# Mutations in a minibinder against uroporphyrin-III C-methyltransferase

The target is uroporphyrin-III C-methyltransferase from Candidatus Micrarchaeota.

Target sequence: MLNLAAGMRNPRRLLQKLKNIASNRIKNRMIKIKRVYDKVDIHDGLRILVDRLWPRGIRRSSQNIDLWLKDVAPSTELRKWFMHQPGRWESFKKKYEAELKDSKALAKLVDIALTTDTITMLYSTKDMEHNNALVLLKVLNRRVAAARRRNSNKIKR

Starting minibinder sequence: MTREYRSMSSAERSLLYLYGAVRAGRSEEAVEAMADRFYELNERITREELEEIKALVRIAIRARQ

The predicted pose of the binder on its target:
Amino acid sequence: MLNLAAGMRNPRRLLQKLKNIASNRIKNRMIKIKRVYDKVDIHDGLRILVDRLWPRGIRRSSQNIDLWLKDVAPSTELRKWFMHQPGRWESFKKKYEAELKDSKALAKLVDIALTTDTITMLYSTKDMEHNNALVLLKVLNRRVAAARRRNSNKIKR
Amino acid sequence: MTREYRSMSSAERSLLYLYGAVRAGRSEEAVEAMADRFYELNERITREELEEIKALVRIAIRARQ
Repeated sequence: MLNLAAGMRNPRRLLQKLKNIASNRIKNRMIKIKRVYDKVDIHDGLRILVDRLWPRGIRRSSQNIDLWLKDVAPSTELRKWFMHQPGRWESFKKKYEAELKDSKALAKLVDIALTTDTITMLYSTKDMEHNNALVLLKVLNRRVAAARRRNSNKIKR
Repeated sequence: MTREYRSMSSAERSLLYLYGAVRAGRSEEAVEAMADRFYELNERITREELEEIKALVRIAIRARQ
């Protein structure tokens, strides 16, 4: 059993346990997207909430959400501009992509994705058409692929 | 494997992910910066736990050879 306090007393034993757990994990290097209310899967890896608001019905102490990166969600201003006007969706996507271009929060998410095997972005909406998490997934995949190409060329050179 | 994962605290799960970065050959600086980021993004990790995670990361890096 992994135990941080016991590990501080016996680091060698903790490191062996970490090695055993890590060797049994599936290494898919995926970026997944999932409703926060869907069943937790051990293969989800890091579970990262990308909504600005905390999901209803989930305690803040929940162990089912590893990281809350709320600043990567659309700005409050953009969300309010879009709200109740579904004809604005195409413009919303372009505006959200523009917000992401220089986003420090997106840069953090890219770095996390490059550093870990699998991450799962979590969202709460049931709306599969007007889902800003799908826009984020597209942008993130693009950024991670670009970063991996740069790293591959650096190694080759 | 599943039982150990479900029993882990937020700090312990963070250490597991950071250990993955250590195994991938990331520098001490990069892994410690990621630990700081996990602390920023996960309110369940205490400052004391963050310092313990960093100490264990340093030990894991030395053991990597």

All structures are computed and all binding outcomes are inferred from them; none is measured.

## R26H

Binder Arg26, in the loop after helix 2, hydrogen-bonds to the backbone of target Leu114 and is changed to histidine. The predicted effect is a tighter hold on the target than the starting design has.

His26 gives up that hydrogen bond and rests against target Thr115, where a compact ring may fit better than a long, flexible chain. Elsewhere, binder Met1, Met8 and Asn42 gain packing with target Val40, Ile21 and Asp66, respectively. This variant becomes the baseline, on which further mutations are made.

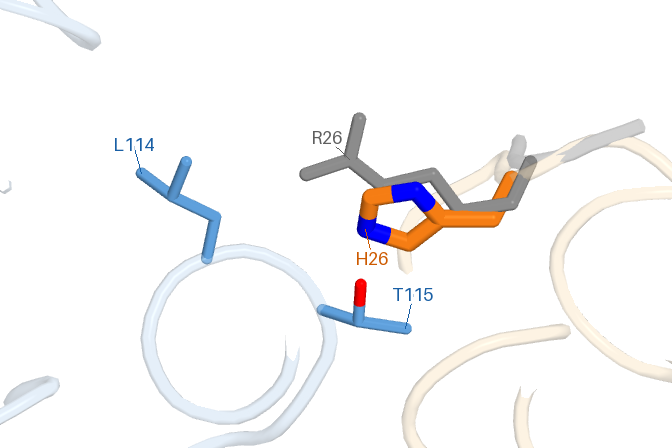
R26H beside target Leu114 and Thr115, with the old side chain in gray, the new one in orange and target residues in blue. Throughout, dashed lines are the polar contacts of just the one model drawn; the text counts only contacts that most of the models share.

## E4L

Glu4, in binder helix 1, only grazes target Met1 and Ile21. If leucine is introduced here, the predicted verdict for binding is impairment.

Leu4 does pack against target Ile21, but binder Met8 loses its contact with that residue, and binder Met1 leaves target Val40. The leucine may displace existing packing instead of adding to it. The baseline keeps Glu4.

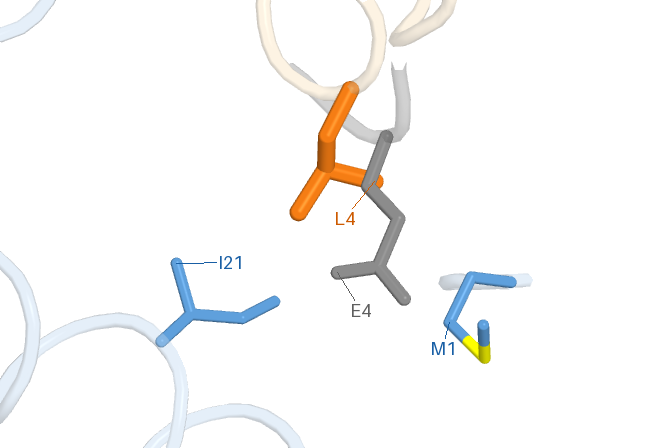
E4L with target Met1 and Ile21.

## M8F

Binder Met8, in the loop before helix 2, lies against target Leu2 and Ile21. Phenylalanine, when placed in the baseline at this position, appears strongly unfavorable to predicted binding.

The variant has no reliably modelled position on the target, so its contacts cannot be read. A rigid aromatic ring may not fit where the flexible methionine does. Met8 is retained.

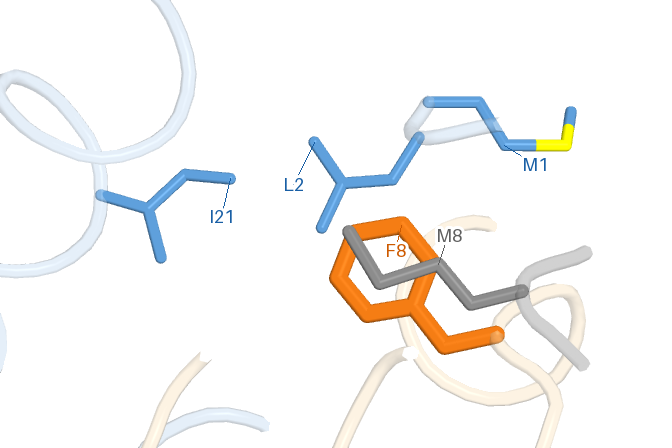
M8F with target Met1, Leu2 and Ile21.

## R37K

Arg37, in binder helix 3, forms a salt bridge with target Asp111 and packs against target Ile112 and Lys108, despite sharing the latter's positive charge. Binding is evaluated for R37K, which is predicted to hurt it severely.

Lys37 keeps the salt bridge and packs against target Asp111, but no longer against Lys108 or Ile112. Binder Met1 and Asn42 also lose packing with target Val40 and Asp66. Charge alone thus seems insufficient, and arginine's reach and broad guanidinium group probably matter. The mutation is dropped.

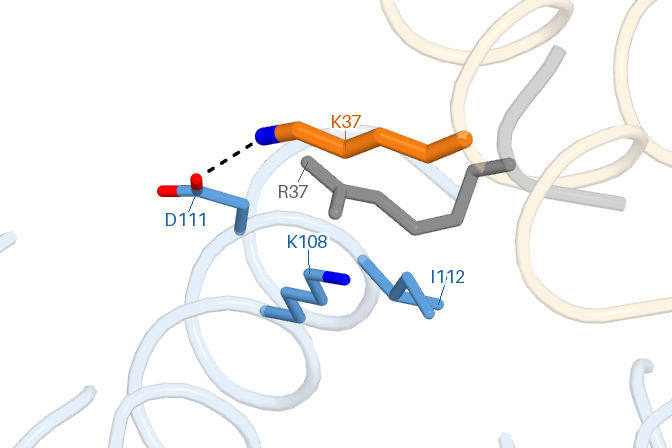
R37K with target Lys108, Asp111 and Ile112.

## E12I

Glu12, in binder helix 2, contacts target Leu2 and is replaced by isoleucine. The prediction: a far worse binder.

No dependable arrangement of the complex emerges. A hydrophobic residue would seem to suit a neighboring leucine, so the contacts do not explain the result. The baseline still carries only R26H.

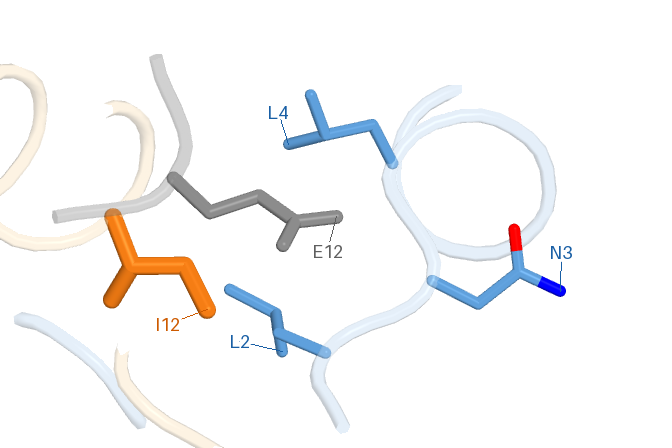
E12I with target Leu2, Asn3 and Leu4.

## E12I/E52G

The same replacement of binder Glu12, next to target Leu2, is paired with glycine in place of Glu52, which packs from binder helix 4 against target Leu4 and Met8. The computed effect of this change is a tighter hold on the target.

Ile12 now lies along target Leu2, Asn3 and Leu4, while Gly52 hardly reaches target Leu4 and Met8. Binder Thr2 takes over from Met1 at target Val40, and binder Arg6 gains a hydrogen bond to the backbone of target Gln63, though it nears the like-charged target Arg47. Binder Tyr19 and Leu56 lose contact with target Ala22 and Leu14, respectively.

Since E12I alone fares poorly, its effect depends on position 52. Removing that side chain may let the target's N-terminal segment settle against the isoleucine, although E52G is not examined alone. Both mutations join R26H in the baseline.

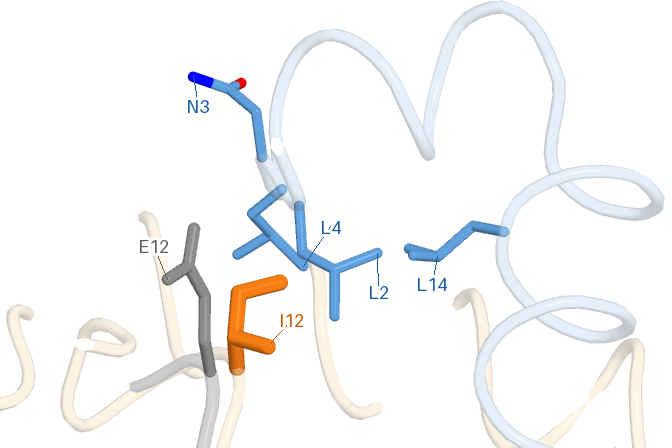
E12I in the E12I/E52G variant, with target Leu2, Asn3, Leu4 and Leu14.

## L56Q

Leu56, in binder helix 4, sits against target Met8 and Pro11. If glutamine is introduced, the expected verdict for binding is severe impairment.

The binder can no longer be placed on the target with confidence. The likely cause is a polar amide facing a nonpolar patch, where it would shed water without finding good hydrogen-bond partners. Leu56 stays in the baseline.

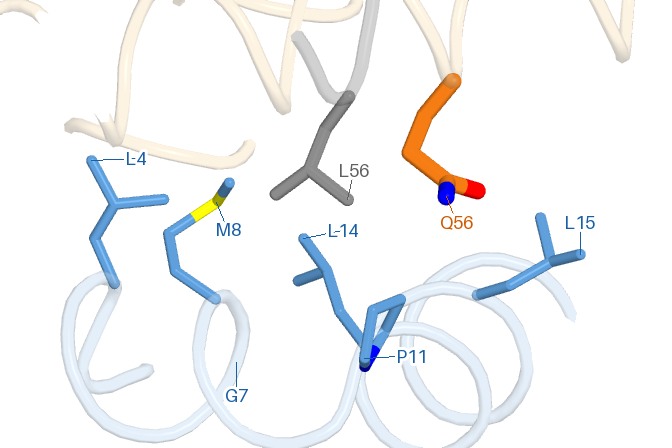
L56Q with target residues including Met8, Pro11, Leu14 and Leu15.

## R13I/R23E

Both mutations fall in binder helix 2. Arg13 packs against target Gln63, hydrogen-bonds to its backbone and side chain, and forms a salt bridge with target Asp66, whereas Arg23 just brushes target Lys19. Placed in the baseline, R13I/R23E seems highly unfavorable to modelled binding.

How this variant would sit on the target is unresolved. Isoleucine cannot reproduce the polar interactions of Arg13, which is a plausible cause, but the charge reversal at position 23 may contribute. Neither mutation is kept.

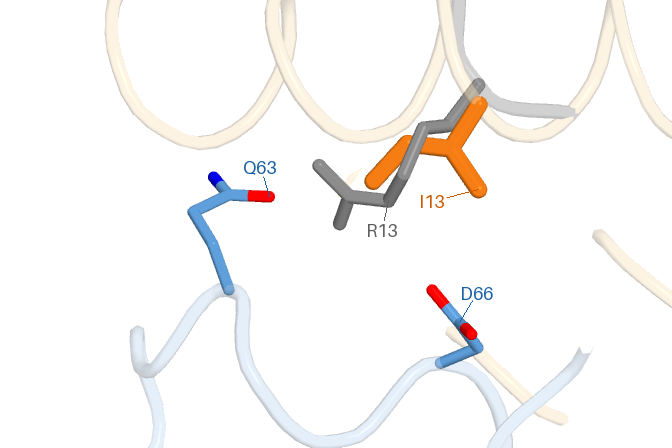
R13I, from R13I/R23E superimposed on the baseline complex, with target Gln63 and Asp66.

## Y5D/A11F

Tyr5, in binder helix 1, rests on target Ile42, and Ala11, in binder helix 2, makes marginal contact with target Leu4. Binding is evaluated for Y5D/A11F, which is computed to hurt it greatly.

The modelled complex is too uncertain to assign contacts. Aspartate would put a charge beside a hydrophobic residue, and phenylalanine might crowd the target's N-terminal segment; either could be responsible. The baseline is unchanged.

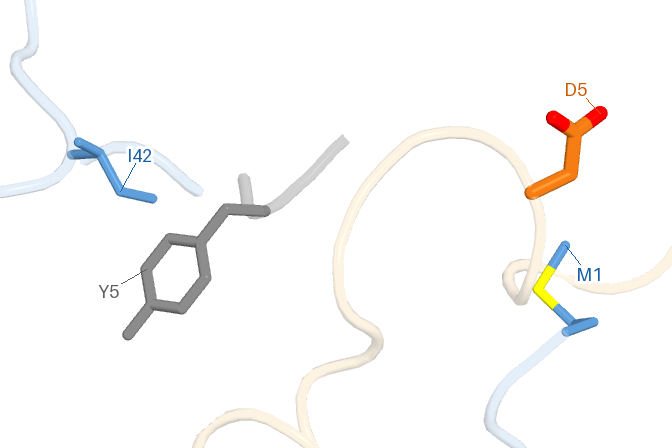
Y5D, from Y5D/A11F superimposed on the baseline complex, with target Met1 and Ile42.

## F38L/E43K

Phe38, in binder helix 3, packs against target Leu46 and Leu67, and Glu43, in the following loop, forms a salt bridge with target Arg60. The prediction for F38L/E43K: a much worse binder.

Leu38 still touches both leucines, but Lys43 finds no stable partner. Binder Thr2 leaves target Val40 and binder Arg6 loses its bond to target Gln63, while binder Met8 gains packing with target Ile42 and binder Ser10 gains hydrogen bonds to target Gln63 and Asp66. Loss of the salt bridge is a likely cause, though the smaller side chain at position 38 may also fill its site less well. The pair is not carried forward.

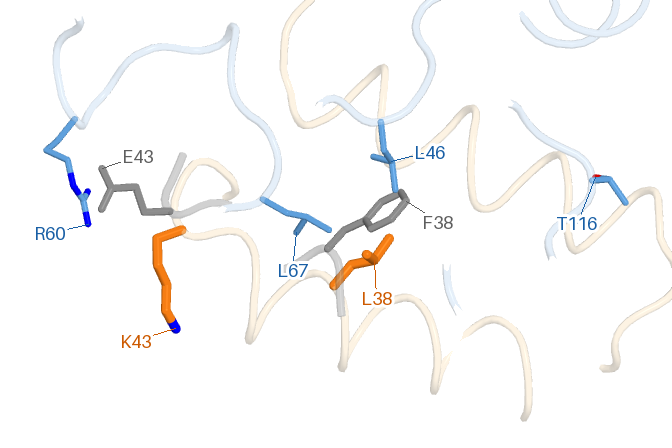
F38L/E43K with target Leu46, Arg60, Leu67 and Thr116.

## R44K/G52E

Binder Arg44, in the loop before helix 4, contacts target Ser61 and hydrogen-bonds to the backbones of target Ser62 and Ile65. Binder Gly52 scarcely meets target Leu4 and Met8. When they change to lysine and glutamate, respectively, the predicted effect is a far looser hold on the target.

No trustworthy binding geometry is obtained. Lysine may be unable to bridge the backbone groups that arginine reaches. However, G52E also restores the Ile12 and Glu52 combination that fared poorly earlier, which could suffice to explain the result. Both mutations are discarded.

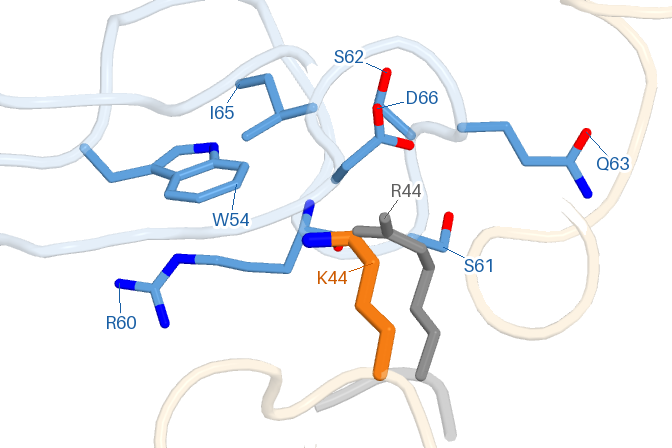
R44K with target residues including Ser61, Ser62 and Ile65.

## R6V/L56Q

Arg6, in binder helix 1, packs against target Val40, Arg47 and Asn64, hydrogen-bonds to the target backbone at Gly45 and Gln63, and forms a salt bridge with target Asp66. Binder Leu56 touches target Met8 and Pro11. If R6V/L56Q is introduced, the computed verdict for binding is a large impairment.

The variant's placement is uncertain. Valine cannot make the polar contacts of arginine, but L56Q is already damaging alone, so little can be concluded about position 6. The baseline stands.

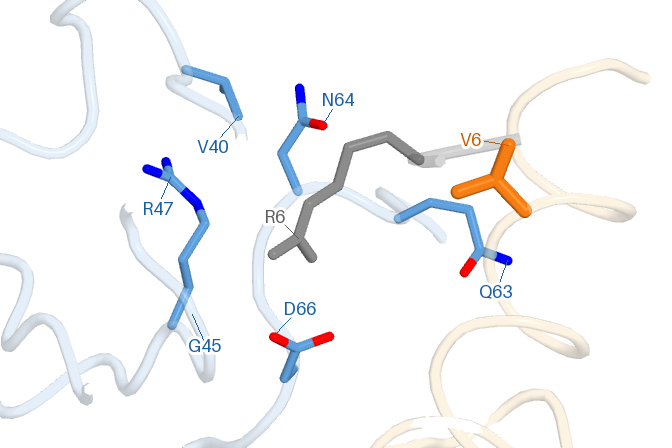
R6V, from R6V/L56Q superimposed on the baseline complex, with target Val40, Gly45, Arg47, Gln63, Asn64 and Asp66.

## R13Y/A60T

Binder Arg13 engages target Gln63 and Asp66, and Ala60, in binder helix 4, lies against target Leu15. In the baseline, R13Y/A60T appears very unfavorable to predicted binding.

The prediction does not settle on a convincing complex. Like isoleucine, tyrosine at position 13 cannot form the salt bridge, which suggests a shared cause. Threonine is also bulkier than alanine and less suited to a helix, and the two effects cannot be separated. Neither mutation is adopted.

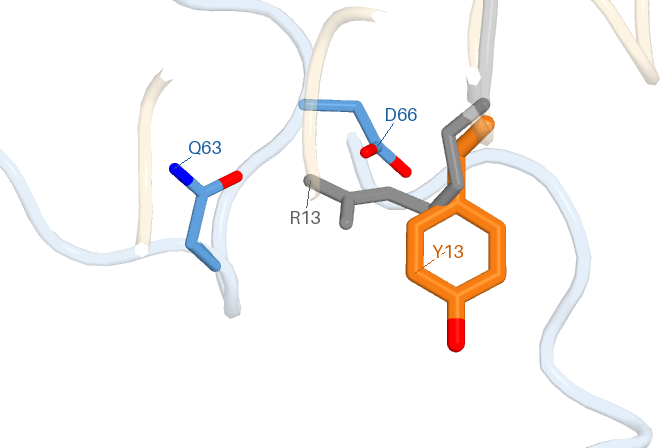
R13Y, from R13Y/A60T superimposed on the baseline complex, with target Gln63 and Asp66.

## M34L/L56M

Met34, in binder helix 3, contacts target Asp111, Ile112 and Thr115, while binder Leu56 contacts target Met8 and Pro11. Binding is evaluated for M34L/L56M, which is predicted to help it.

Leu34 keeps target Ile112 and Thr115 and exchanges Asp111 for Thr116. Met56 keeps target Met8 and Pro11 and extends to target Leu14 and Leu15, although binder Ala55 loses contact with target Met8. Methionine is flexible like glutamine but nonpolar, which may let it spread over this hydrophobic helix face. Neither mutation can be credited separately, and both enter the baseline.

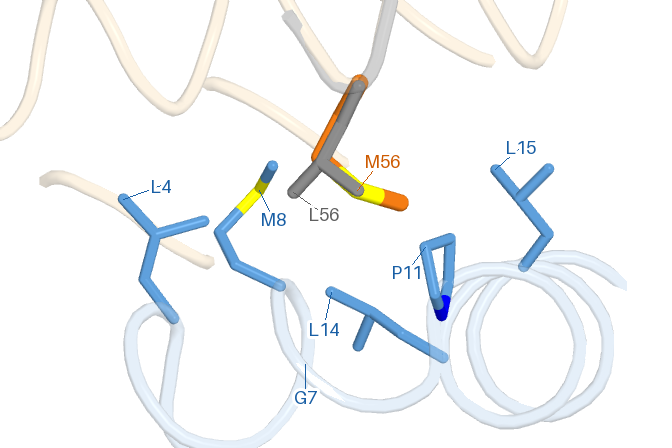
L56M with target residues including Met8, Pro11, Leu14 and Leu15.

## Y19R/H26T

Tyr19, in binder helix 2, lies across target Leu15, Leu18 and Lys19, and binder His26 rests against target Thr115. The expectation for Y19R/H26T: a far worse binder.

No bound arrangement is modelled with assurance. Arginine would replace an aromatic surface with a positive charge near target Lys19, and threonine may be too short to pack as histidine does. Either could account for the loss, and the baseline keeps Tyr19 and His26.

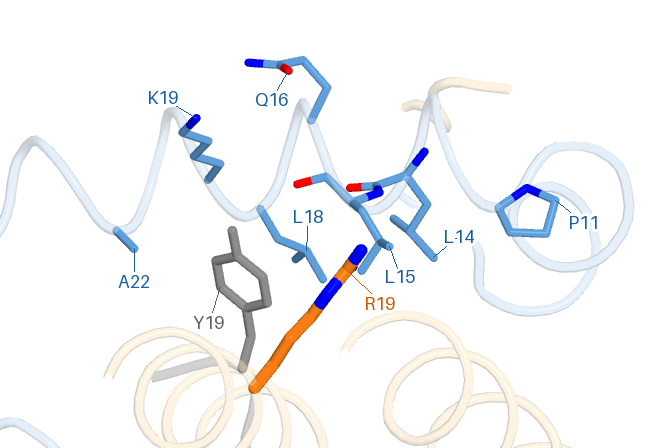
Y19R, from Y19R/H26T superimposed on the baseline complex, with target residues including Leu15, Leu18 and Lys19.

## L15I/R44K

Binder Leu15, in helix 2, packs against target Leu18, and binder Arg44 holds the target loop at Ser61, Ser62 and Ile65. They change to isoleucine and lysine, and the modelled effect is a much looser hold on the target.

The resulting interface cannot be reliably described. Both variants containing R44K fare poorly, consistent with a need for arginine's hydrogen bonds to the target backbone, but neither isolates it. The β-branched isoleucine could also disturb helix 2 or its packing. The pair is not retained.

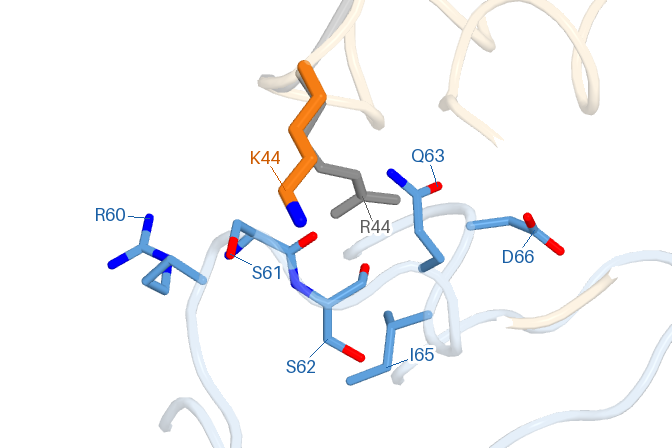
R44K, from L15I/R44K superimposed on the baseline complex, with target residues including Ser61, Ser62 and Ile65.

## E12I/R26H/M34L/E52G/L56M

The best design overall is the baseline reached with M34L/L56M, which also carries R26H and E12I/E52G. It is predicted to bind far better than the starting design, and its interface is modelled with confidence.

Final sequence: MTREYRSMSSAIRSLLYLYGAVRAGHSEEAVEALADRFYELNERITREELEGIKAMVRIAIRARQ

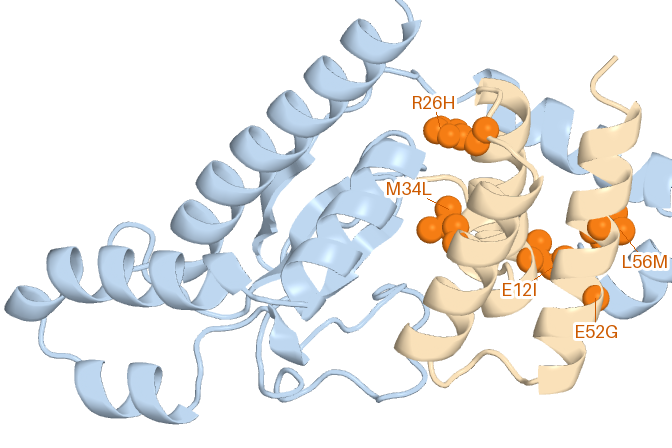
The final complex, with the target in pale blue, the binder in pale orange and side chains that differ from the start as orange spheres.

## What the predictions favor

The predictions favor hydrophobic coverage of the target's N-terminal segment and helix, from Leu2 to Ala22. Binder Met8, Ile12, Leu15, Leu16, Tyr19 and Met56 supply much of it. Fit appears to matter as much as hydrophobicity: position 8 prefers methionine to phenylalanine, position 56 suits a nonpolar chain, and Ile12 is favorable with glycine at position 52 but not with glutamate.

Around target Ile112, Thr115 and Thr116, the favored binder residues are His26, Leu34 and Arg37. Binder Tyr17, Phe38 and Leu41 cover the surface formed by target Leu46, Leu67 and Leu69. The target loop from Arg60 to Asp66 appears to want polar partners, notably binder Arg13, Glu43 and Arg44, although these are changed only in paired mutations.

The predictions argue against leucine at binder position 4, phenylalanine at 8, lysine at 37 and glutamine at 56. More tentatively, they disfavor a positive charge at position 19 or 43 and the replacement of arginine at 13 or 44.